Mutations in a nanobody designed against HicA from Micromonosporaceae

A tryptophan is the most distinctive residue of the site on HicA, the target protein. It lies in a strand, near a helix that presents both acidic side chains and valines. The binder is a 119-residue nanobody (VHH). Every structure and every effect on binding described here comes from computation, and none is measured.

Target sequence: MEIGEAMQLIAEEAERQGFLVRQTRSSMWHFRKGNDNWLVSPKDAGDVLEVLRVLISAGLDWSLHKEG

Starting nanobody: QVQLVESGGGLVQAGGSLRLSCAASGSLTGIRGRGWYRQAPGKQRELVAAISSGGTIDYADSVKGRFTISRDNAKNTVYLQMNSLKPGDTAVYYCNLERRLRNIQIIYWGQGTQVTVSS

Predicted starting complex, target first:
């Protein structure tokens, strides 16, 4: 899966769950919930996983996408 | 996650002093900087003072010589000493904390504390 495709999935799910999300450039996203802001520019899959981890710690429920 | 709790705001007469505190707790790795911002009604939030992890300090021109940012790393707390307060300093003051993890910049904000300077 391309980084952009993975980030779009995360962004859409975060928006469904009440995050404000804006893609500011082709490779940069801004997430917001309450007083917290995440400005992210993932360059590889590890960065995408870190984005997911910090959003989950902020309340994102990713359980429907975690099959293991 | 990181939580920031501001305290020390209030009502003070012009010429007076206040000391703001911002205690941080939670995941405190990767800190790149801490800062104070303020927002008056009808205005955009503006930088007041910032201190980088390396100790570099930056002040807004309007507060230089009157305000001092400092930090206590053992308490994970930053302070803003505000002297010679003017009515124009009236605003909600917010602290922030910047973390960087890999290519992820995370900016956390406190809830804000009101500072009101009466003439």
């Amino acid at each position: 899966m391309e980084i952009g495709e993975a980030m779009q999935l995360i962004a859409e799910e975060a928006e469904r769950q009440g995050f404000l999300v804006r893609q500011t450039r082709s490779s940069m996203w801004h997430f917001r919930k309450g007083n917290d802001n995440w400005l992210v520019s993932p360059k590889d899959a590890g960065d995408v996983l870190e984005v997911l981890r910090v959003l989950i710690s902020a309340g994102l429920d990713w359980s429907l996408h975690k099959e293991g | 996650q990181v939580q920031l709790v501001e305290s020390g705001g209030g009502l003070v007469q012009a010429g007076g002093s206040l000391r703001l505190s911002c205690a941080a707790s939670g995941s405190l790795t990767g800190i790149r900087g801490r800062g104070w911002y303020r927002q008056a009604p009808g205005k955009q939030r503006e930088l007041v003072a910032a201190i980088s992890s390396g100790g570099t300090i930056d002040y807004a021109d309007s507060v230089k010589g009157r305000f001092t940012i400092s930090r206590d790393n053992a308490k994970n707390t930053v302070y803003l000493q505000m002297n010679s307060l003017k009515p124009g300093d009236t605003a909600v003051y917010y602290c922030n904390l910047e973390r960087r993890l890999r290519n992820i910049q995370i900016i956390y904000w406190g809830q804000g504390t009101q500072v009101t300077v009466s003439s």

Numbering runs sequentially along each chain and follows no antibody scheme. In the starting model, the binder's CDR3 loop lies along the target like an extra strand. Binder N103, Q105, I107 and framework residue W109 form backbone hydrogen bonds with target S41, L39, N37 and N35, respectively. Binder I104 and I106 meet a nonpolar patch of target W38, V40, V51 and V54, while binder R102 pairs with target D44 and D47. Each trial mutates the incumbent, the best design so far, and is compared with it. All mutated positions are in CDR3.

Trial 1. I to W at position 107 scores level with the incumbent. The backbone hydrogen bond to target N37 persists, and the indole ring adds contact with target N37 and L39. The larger side chain evidently fits, but the added surface brings no clear gain here, and the starting design is retained.

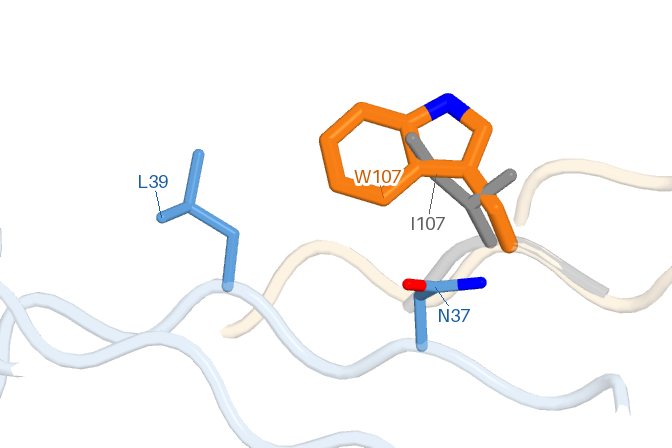
I to W at position 107 beside target N37 and L39, with the old side chain gray, the new one orange and target residues blue. Throughout, dashed lines are the polar contacts of just the one model drawn; the text goes by what most predictions agree on, which may be fewer bonds.

Trial 2. N to F at position 103 is predicted to diminish binding. The asparagine lies against target K43 and D47 and hydrogen-bonds to the latter, a bond that a phenyl ring cannot make. That loss may contribute, but the mutant is not placed reliably enough to show what the ring does instead. N103 stays.

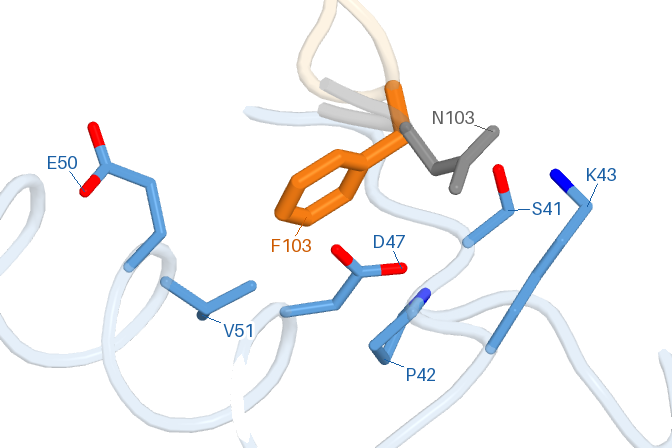
N to F at position 103, with target S41, P42, K43, D47, E50 and V51.

Trial 3. R to Y at position 102 scores far below the incumbent and is discarded. The arginine forms salt bridges with target D44 and D47 and rests against G46 and E50. The mutant's docking is uncertain, but a neutral tyrosine presumably leaves this acidic cluster without a countercharge.

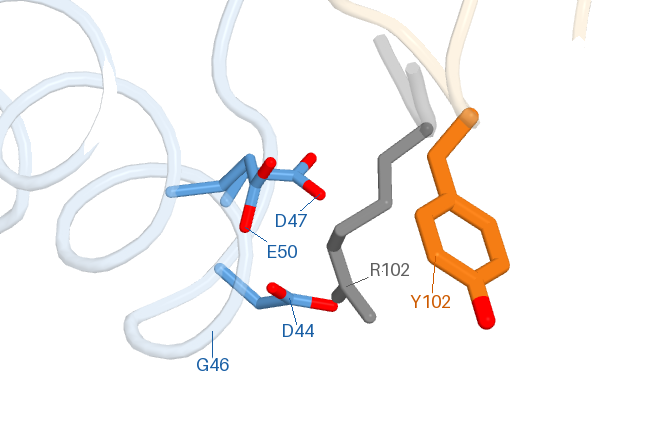
R to Y at position 102, with target D44, G46, D47 and E50.

Trial 4. With I to Y at position 106, the design scores below the incumbent. The isoleucine sits against target W38 and V54, a good nonpolar match. A longer, hydroxyl-tipped ring may fit poorly between them, although no dependable model of the mutant confirms this. I106 is kept.

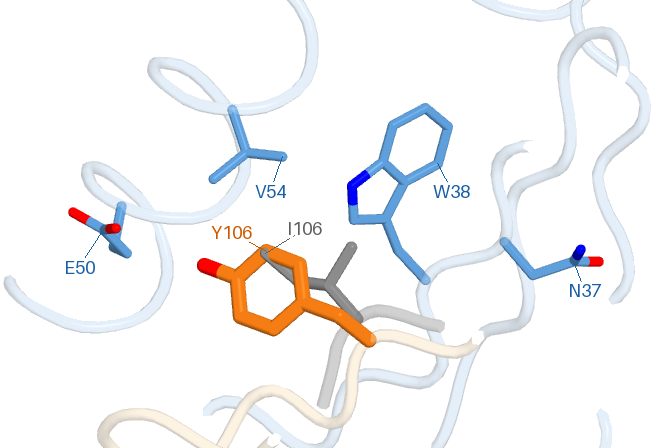
I to Y at position 106, with target N37, W38, E50 and V54.

Trial 5. R to L at position 102 is predicted to diminish binding sharply, so the arginine remains. Leucine resembles the hydrocarbon stem of arginine but offers nothing charged to target D44 and D47. The complex has no well-defined arrangement, and the result suggests that nonpolar bulk is insufficient here.

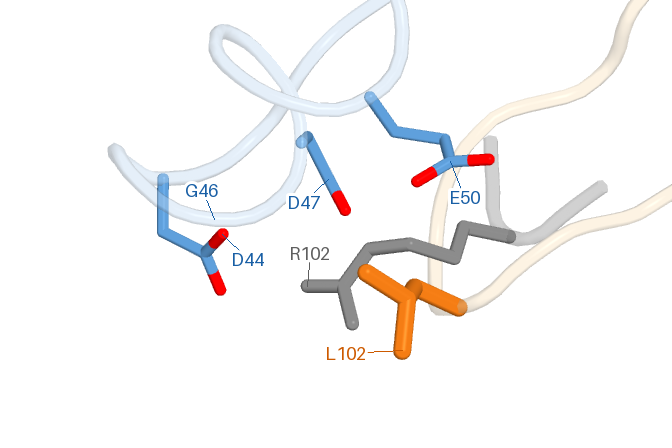
R to L at position 102, with target D44, G46, D47 and E50.

Trial 6. R to T at position 102, together with I to L at position 104, scores far below the incumbent. Threonine cannot form the salt bridges, and leucine reshapes the side chain that meets target V40, E50 and V51. The binder's position becomes uncertain. Earlier losses at 102 make that mutation a plausible cause, but the effects are not separated, and both are dropped.

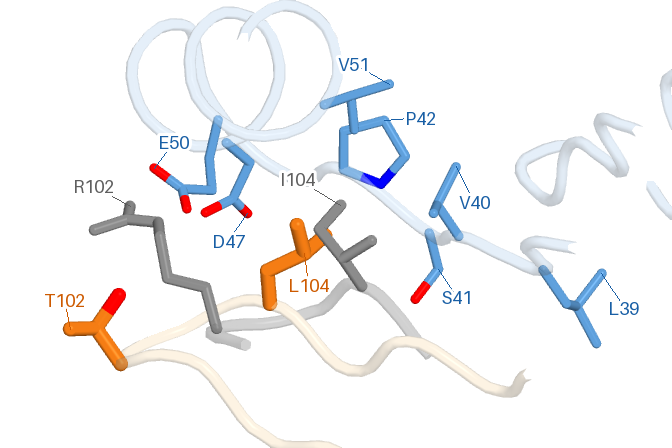
R to T at position 102 and I to L at position 104, with target V40, D47, E50 and V51 among the residues shown.

Trial 7. R to N at position 102 scores below the incumbent, by less than tyrosine or leucine does. Asparagine can donate hydrogen bonds to carboxylates such as target D44 and D47, which might soften the loss, but it lacks arginine's charge and reach. No trustworthy binding geometry emerges, and R102 stays.

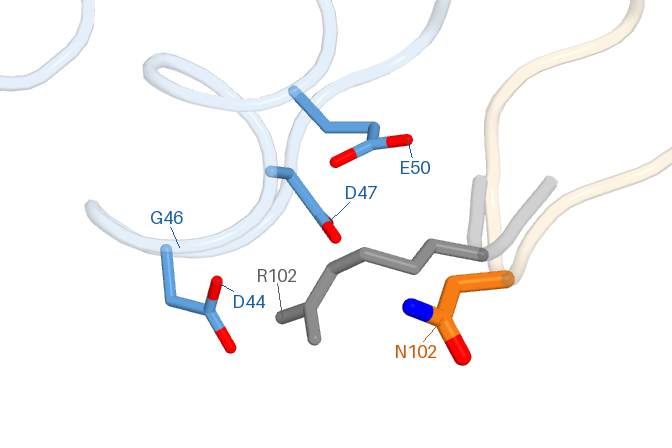
R to N at position 102, with target D44, G46, D47 and E50.

Trial 8. Combining I to L at position 104 with Y to D at position 108 is predicted to diminish binding greatly. The tyrosine rests against target D36, so an aspartate there could bring like charges together. Leucine may also fit less well against target V40 and V51. With the docking unresolved and the mutations tested jointly, neither can be singled out, and neither is kept.

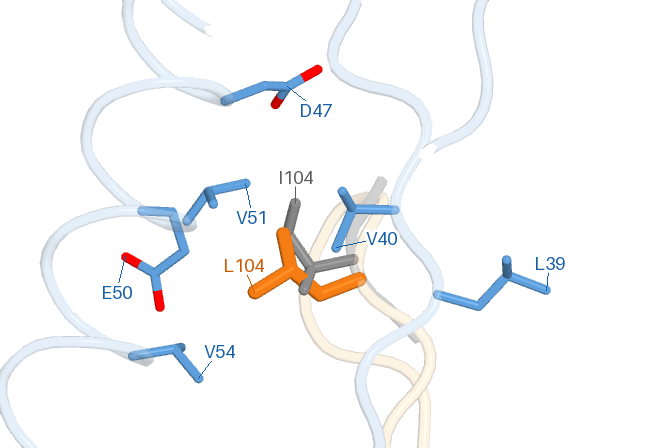
I to L at position 104, with target L39, V40, D47, E50, V51 and V54.

Trial 9. I to L at position 107 leaves predicted binding essentially unchanged. Both residues engage the target only through the backbone hydrogen bond to N37, which probably explains why the difference in branching matters so little. The starting design is still the incumbent.

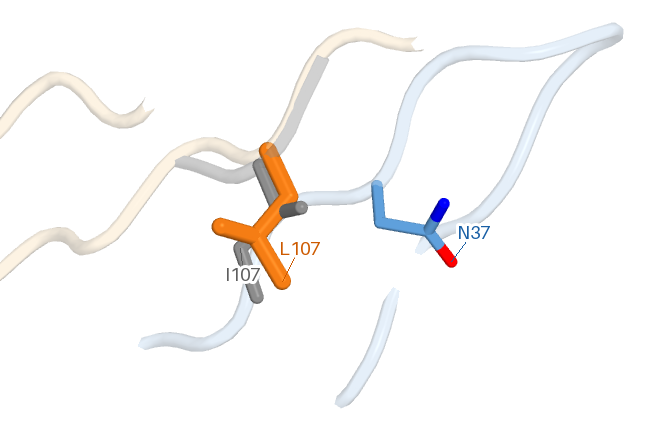
I to L at position 107, with target N37.

Trial 10. N to F at position 103, paired with I to W at position 107, scores above the incumbent. F103 keeps the backbone bond to target S41 and trades the hydrogen bond to D47 and contact with K43 for a broad contact with S41, P42, D47, E50 and V51. W107 again lies against target N37 and L39. Elsewhere, binder I104 reaches target V54 and binder G110 hydrogen-bonds to target N35, while binder R102 loses target D44 and G46.

Alone, F103 is unfavorable and W107 neutral, so the gain belongs to the combination. One possibility is that the two rings steady opposite ends of the paired segment, though the contacts do not establish this. Both mutations enter the incumbent.

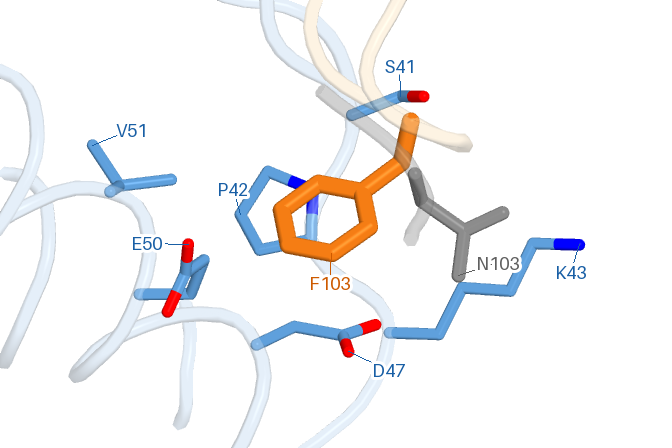
N to F at position 103, with target S41, P42, K43, D47, E50 and V51.

Trial 11. Y to H at position 108 is predicted to boost binding greatly. Where tyrosine merely rests against target D36, the smaller imidazole hydrogen-bonds to it, a likely source of the gain. Binder W107 now also touches target H30, and binder W109 makes a backbone bond with target N35. The bonds from binder F103 to target S41 and from binder G110 to target N35 are lost. H108 is carried forward with F103 and W107.

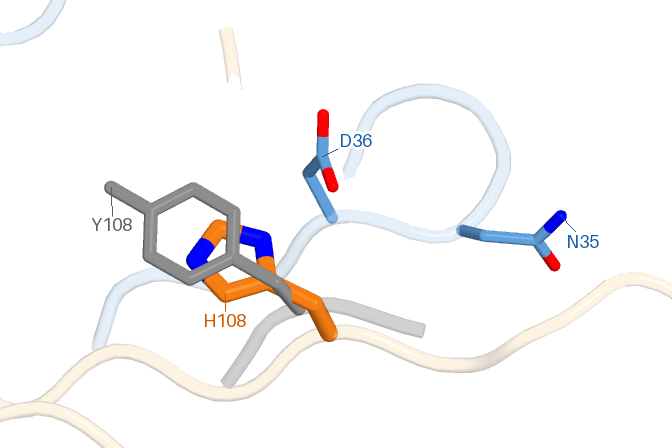
Y to H at position 108, with target N35 and D36.

Trial 12. W to V at position 107, with H to Y at position 108, scores far below the incumbent and is discarded. Restoring tyrosine undoes the large gain of trial 11, presumably by removing the hydrogen bond to target D36. Valine is probably too small to span target H30, N37 and L39, but its own cost is not isolated, and the mutant cannot be placed with confidence.

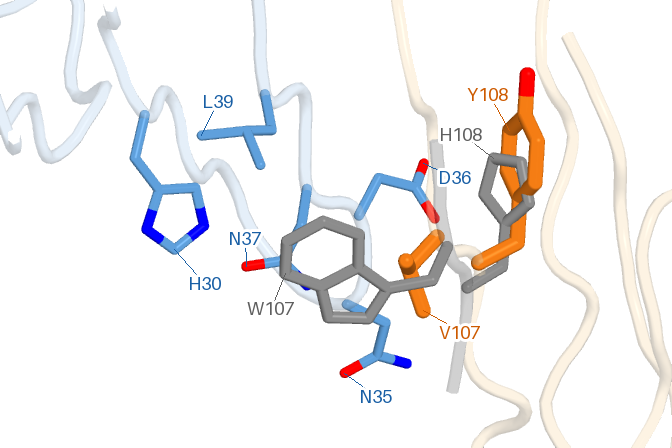
W to V at position 107 and H to Y at position 108, with target H30, N35, D36, N37 and L39.

Trial 13. The pair R to E at position 102 and I to V at position 106 scores below the incumbent. The salt bridge to target D47 disappears, and the glutamate finds no lasting partner, as expected near an acidic surface. V106 still touches target W38. Binder F103 regains its backbone bond to target S41, while binder I104 loses target E50. The charge reversal is the likelier cause, though valine may contribute, and neither is adopted.

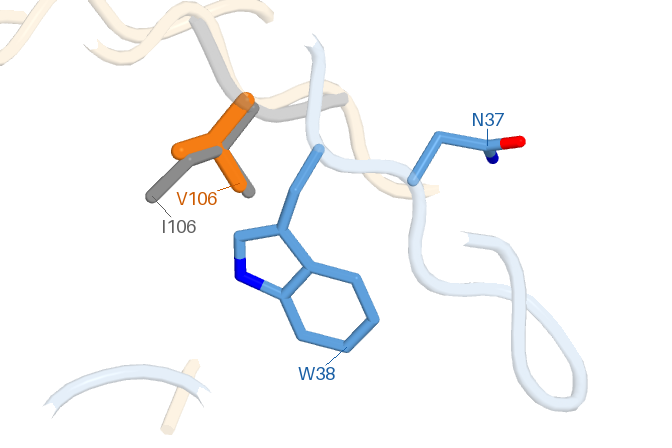
I to V at position 106, with target N37 and W38.

Trial 14. W to Y at position 107 is predicted to diminish binding. Tyrosine preserves the backbone pairing and side-chain contact with target N37 but no longer touches H30 or L39. In this incumbent, the breadth of the fused indole appears to matter more than aromatic character alone. W107 stays.

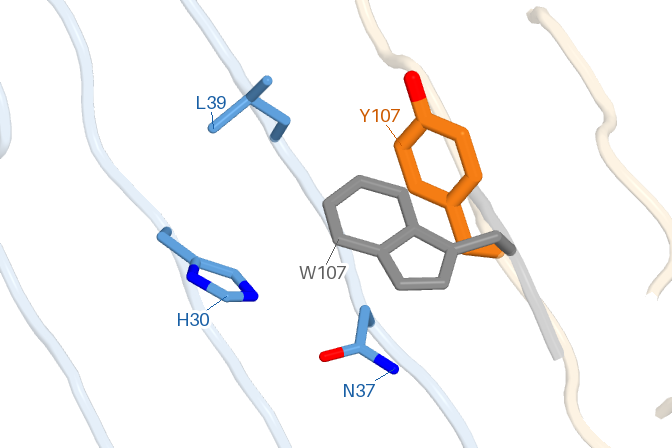
W to Y at position 107, with target H30, N37 and L39.

Trial 15. I to L at position 106 plus W to E at position 107 scores far below the incumbent. Glutamate replaces the broad ring covering target H30, N37 and L39 with a flexible, charged group, and leucine changes the shape presented to target W38. Losing the indole plausibly contributes, given trial 14, but no reliable complex is available to divide the effect. Both mutations are dropped.

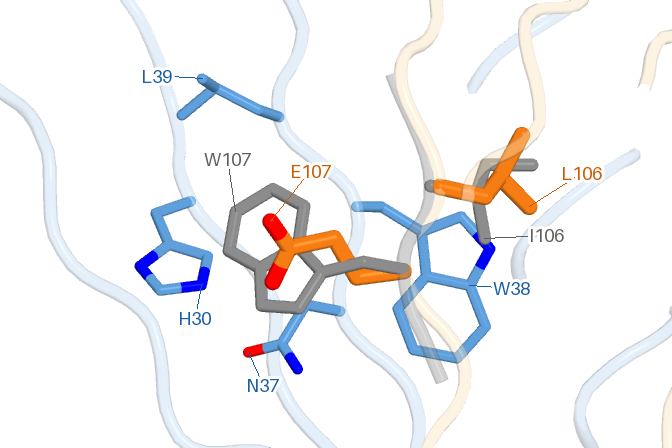
I to L at position 106 and W to E at position 107, with target H30, N37, W38 and L39.

Trial 16. With F to W at position 103 and I to V at position 106, the design scores below the incumbent. W103 keeps the phenylalanine's contacts and adds target V40, and V106 stays against target W38. Binder I104 gains target W38 but loses E50, and binder R102 loses its salt bridge to target D47. The larger ring may displace its neighbors, although valine, also present in trial 13, could share responsibility. The incumbent stands.

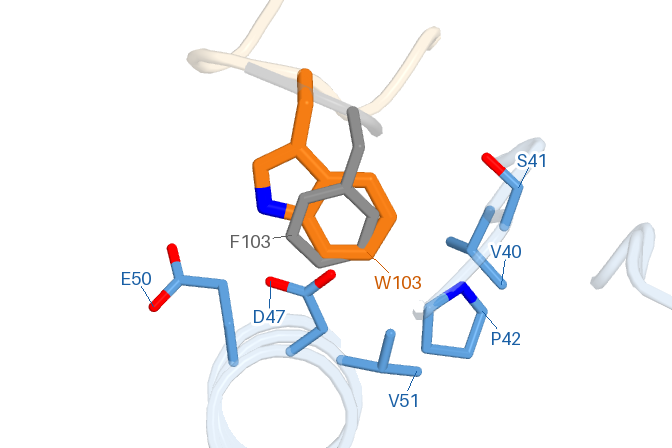
F to W at position 103, with target V40, S41, P42, D47, E50 and V51.

Trial 17. I to K at position 104 is predicted to diminish binding severely and is not kept. The isoleucine nestles among target V40, E50, V51 and V54. Lysine could in principle pair with E50, but burying a charge among valines is probably too costly. The mutant has no convincing docked position.

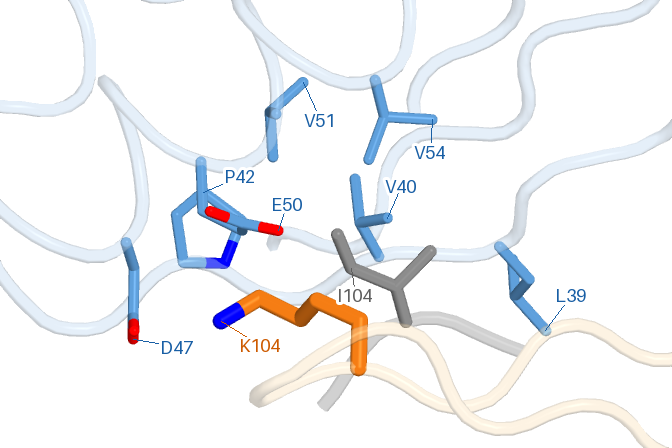
I to K at position 104, with target V40, E50, V51 and V54 among the residues shown.

The best design overall is that of trial 11, which carries N to F at position 103, I to W at position 107 and Y to H at position 108. It scores far above the starting nanobody, and its interface is predicted with confidence.

Final nanobody: QVQLVESGGGLVQAGGSLRLSCAASGSLTGIRGRGWYRQAPGKQRELVAAISSGGTIDYADSVKGRFTISRDNAKNTVYLQMNSLKPGDTAVYYCNLERRLRFIQIWHWGQGTQVTVSS

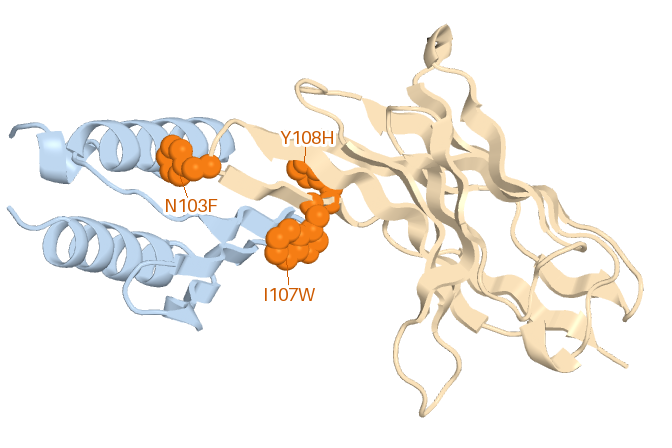
The whole final complex, with the target pale blue, the binder pale orange and the side chains that differ from the start as orange spheres.

Against this target, the predictions favor an extended CDR3 whose backbone pairs with the target through binder Q105 to target L39, W107 to N37 and the adjoining W109 to N35. At one end, they favor arginine at 102 for a salt bridge to target D47. At the other, they favor histidine at 108 for a hydrogen bond to target D36. Between these, they favor isoleucine at 104 among the target's valines and at 106 against W38. Phenylalanine at 103, over target P42 and the helix, and tryptophan at 107, across target H30, N37 and L39, help when introduced together, although neither improves the starting design alone.

The predictions argue against removing the positive charge at 102, placing lysine at 104, putting tyrosine at 106 or 108, and exchanging the tryptophan at 107 for a smaller ring. Leucine at 104 or 106, valine at 106 or 107, tryptophan at 103 and acidic residues at 102, 107 or 108 appear only in lower-scoring pairs, so they warrant caution, but their individual effects remain unknown.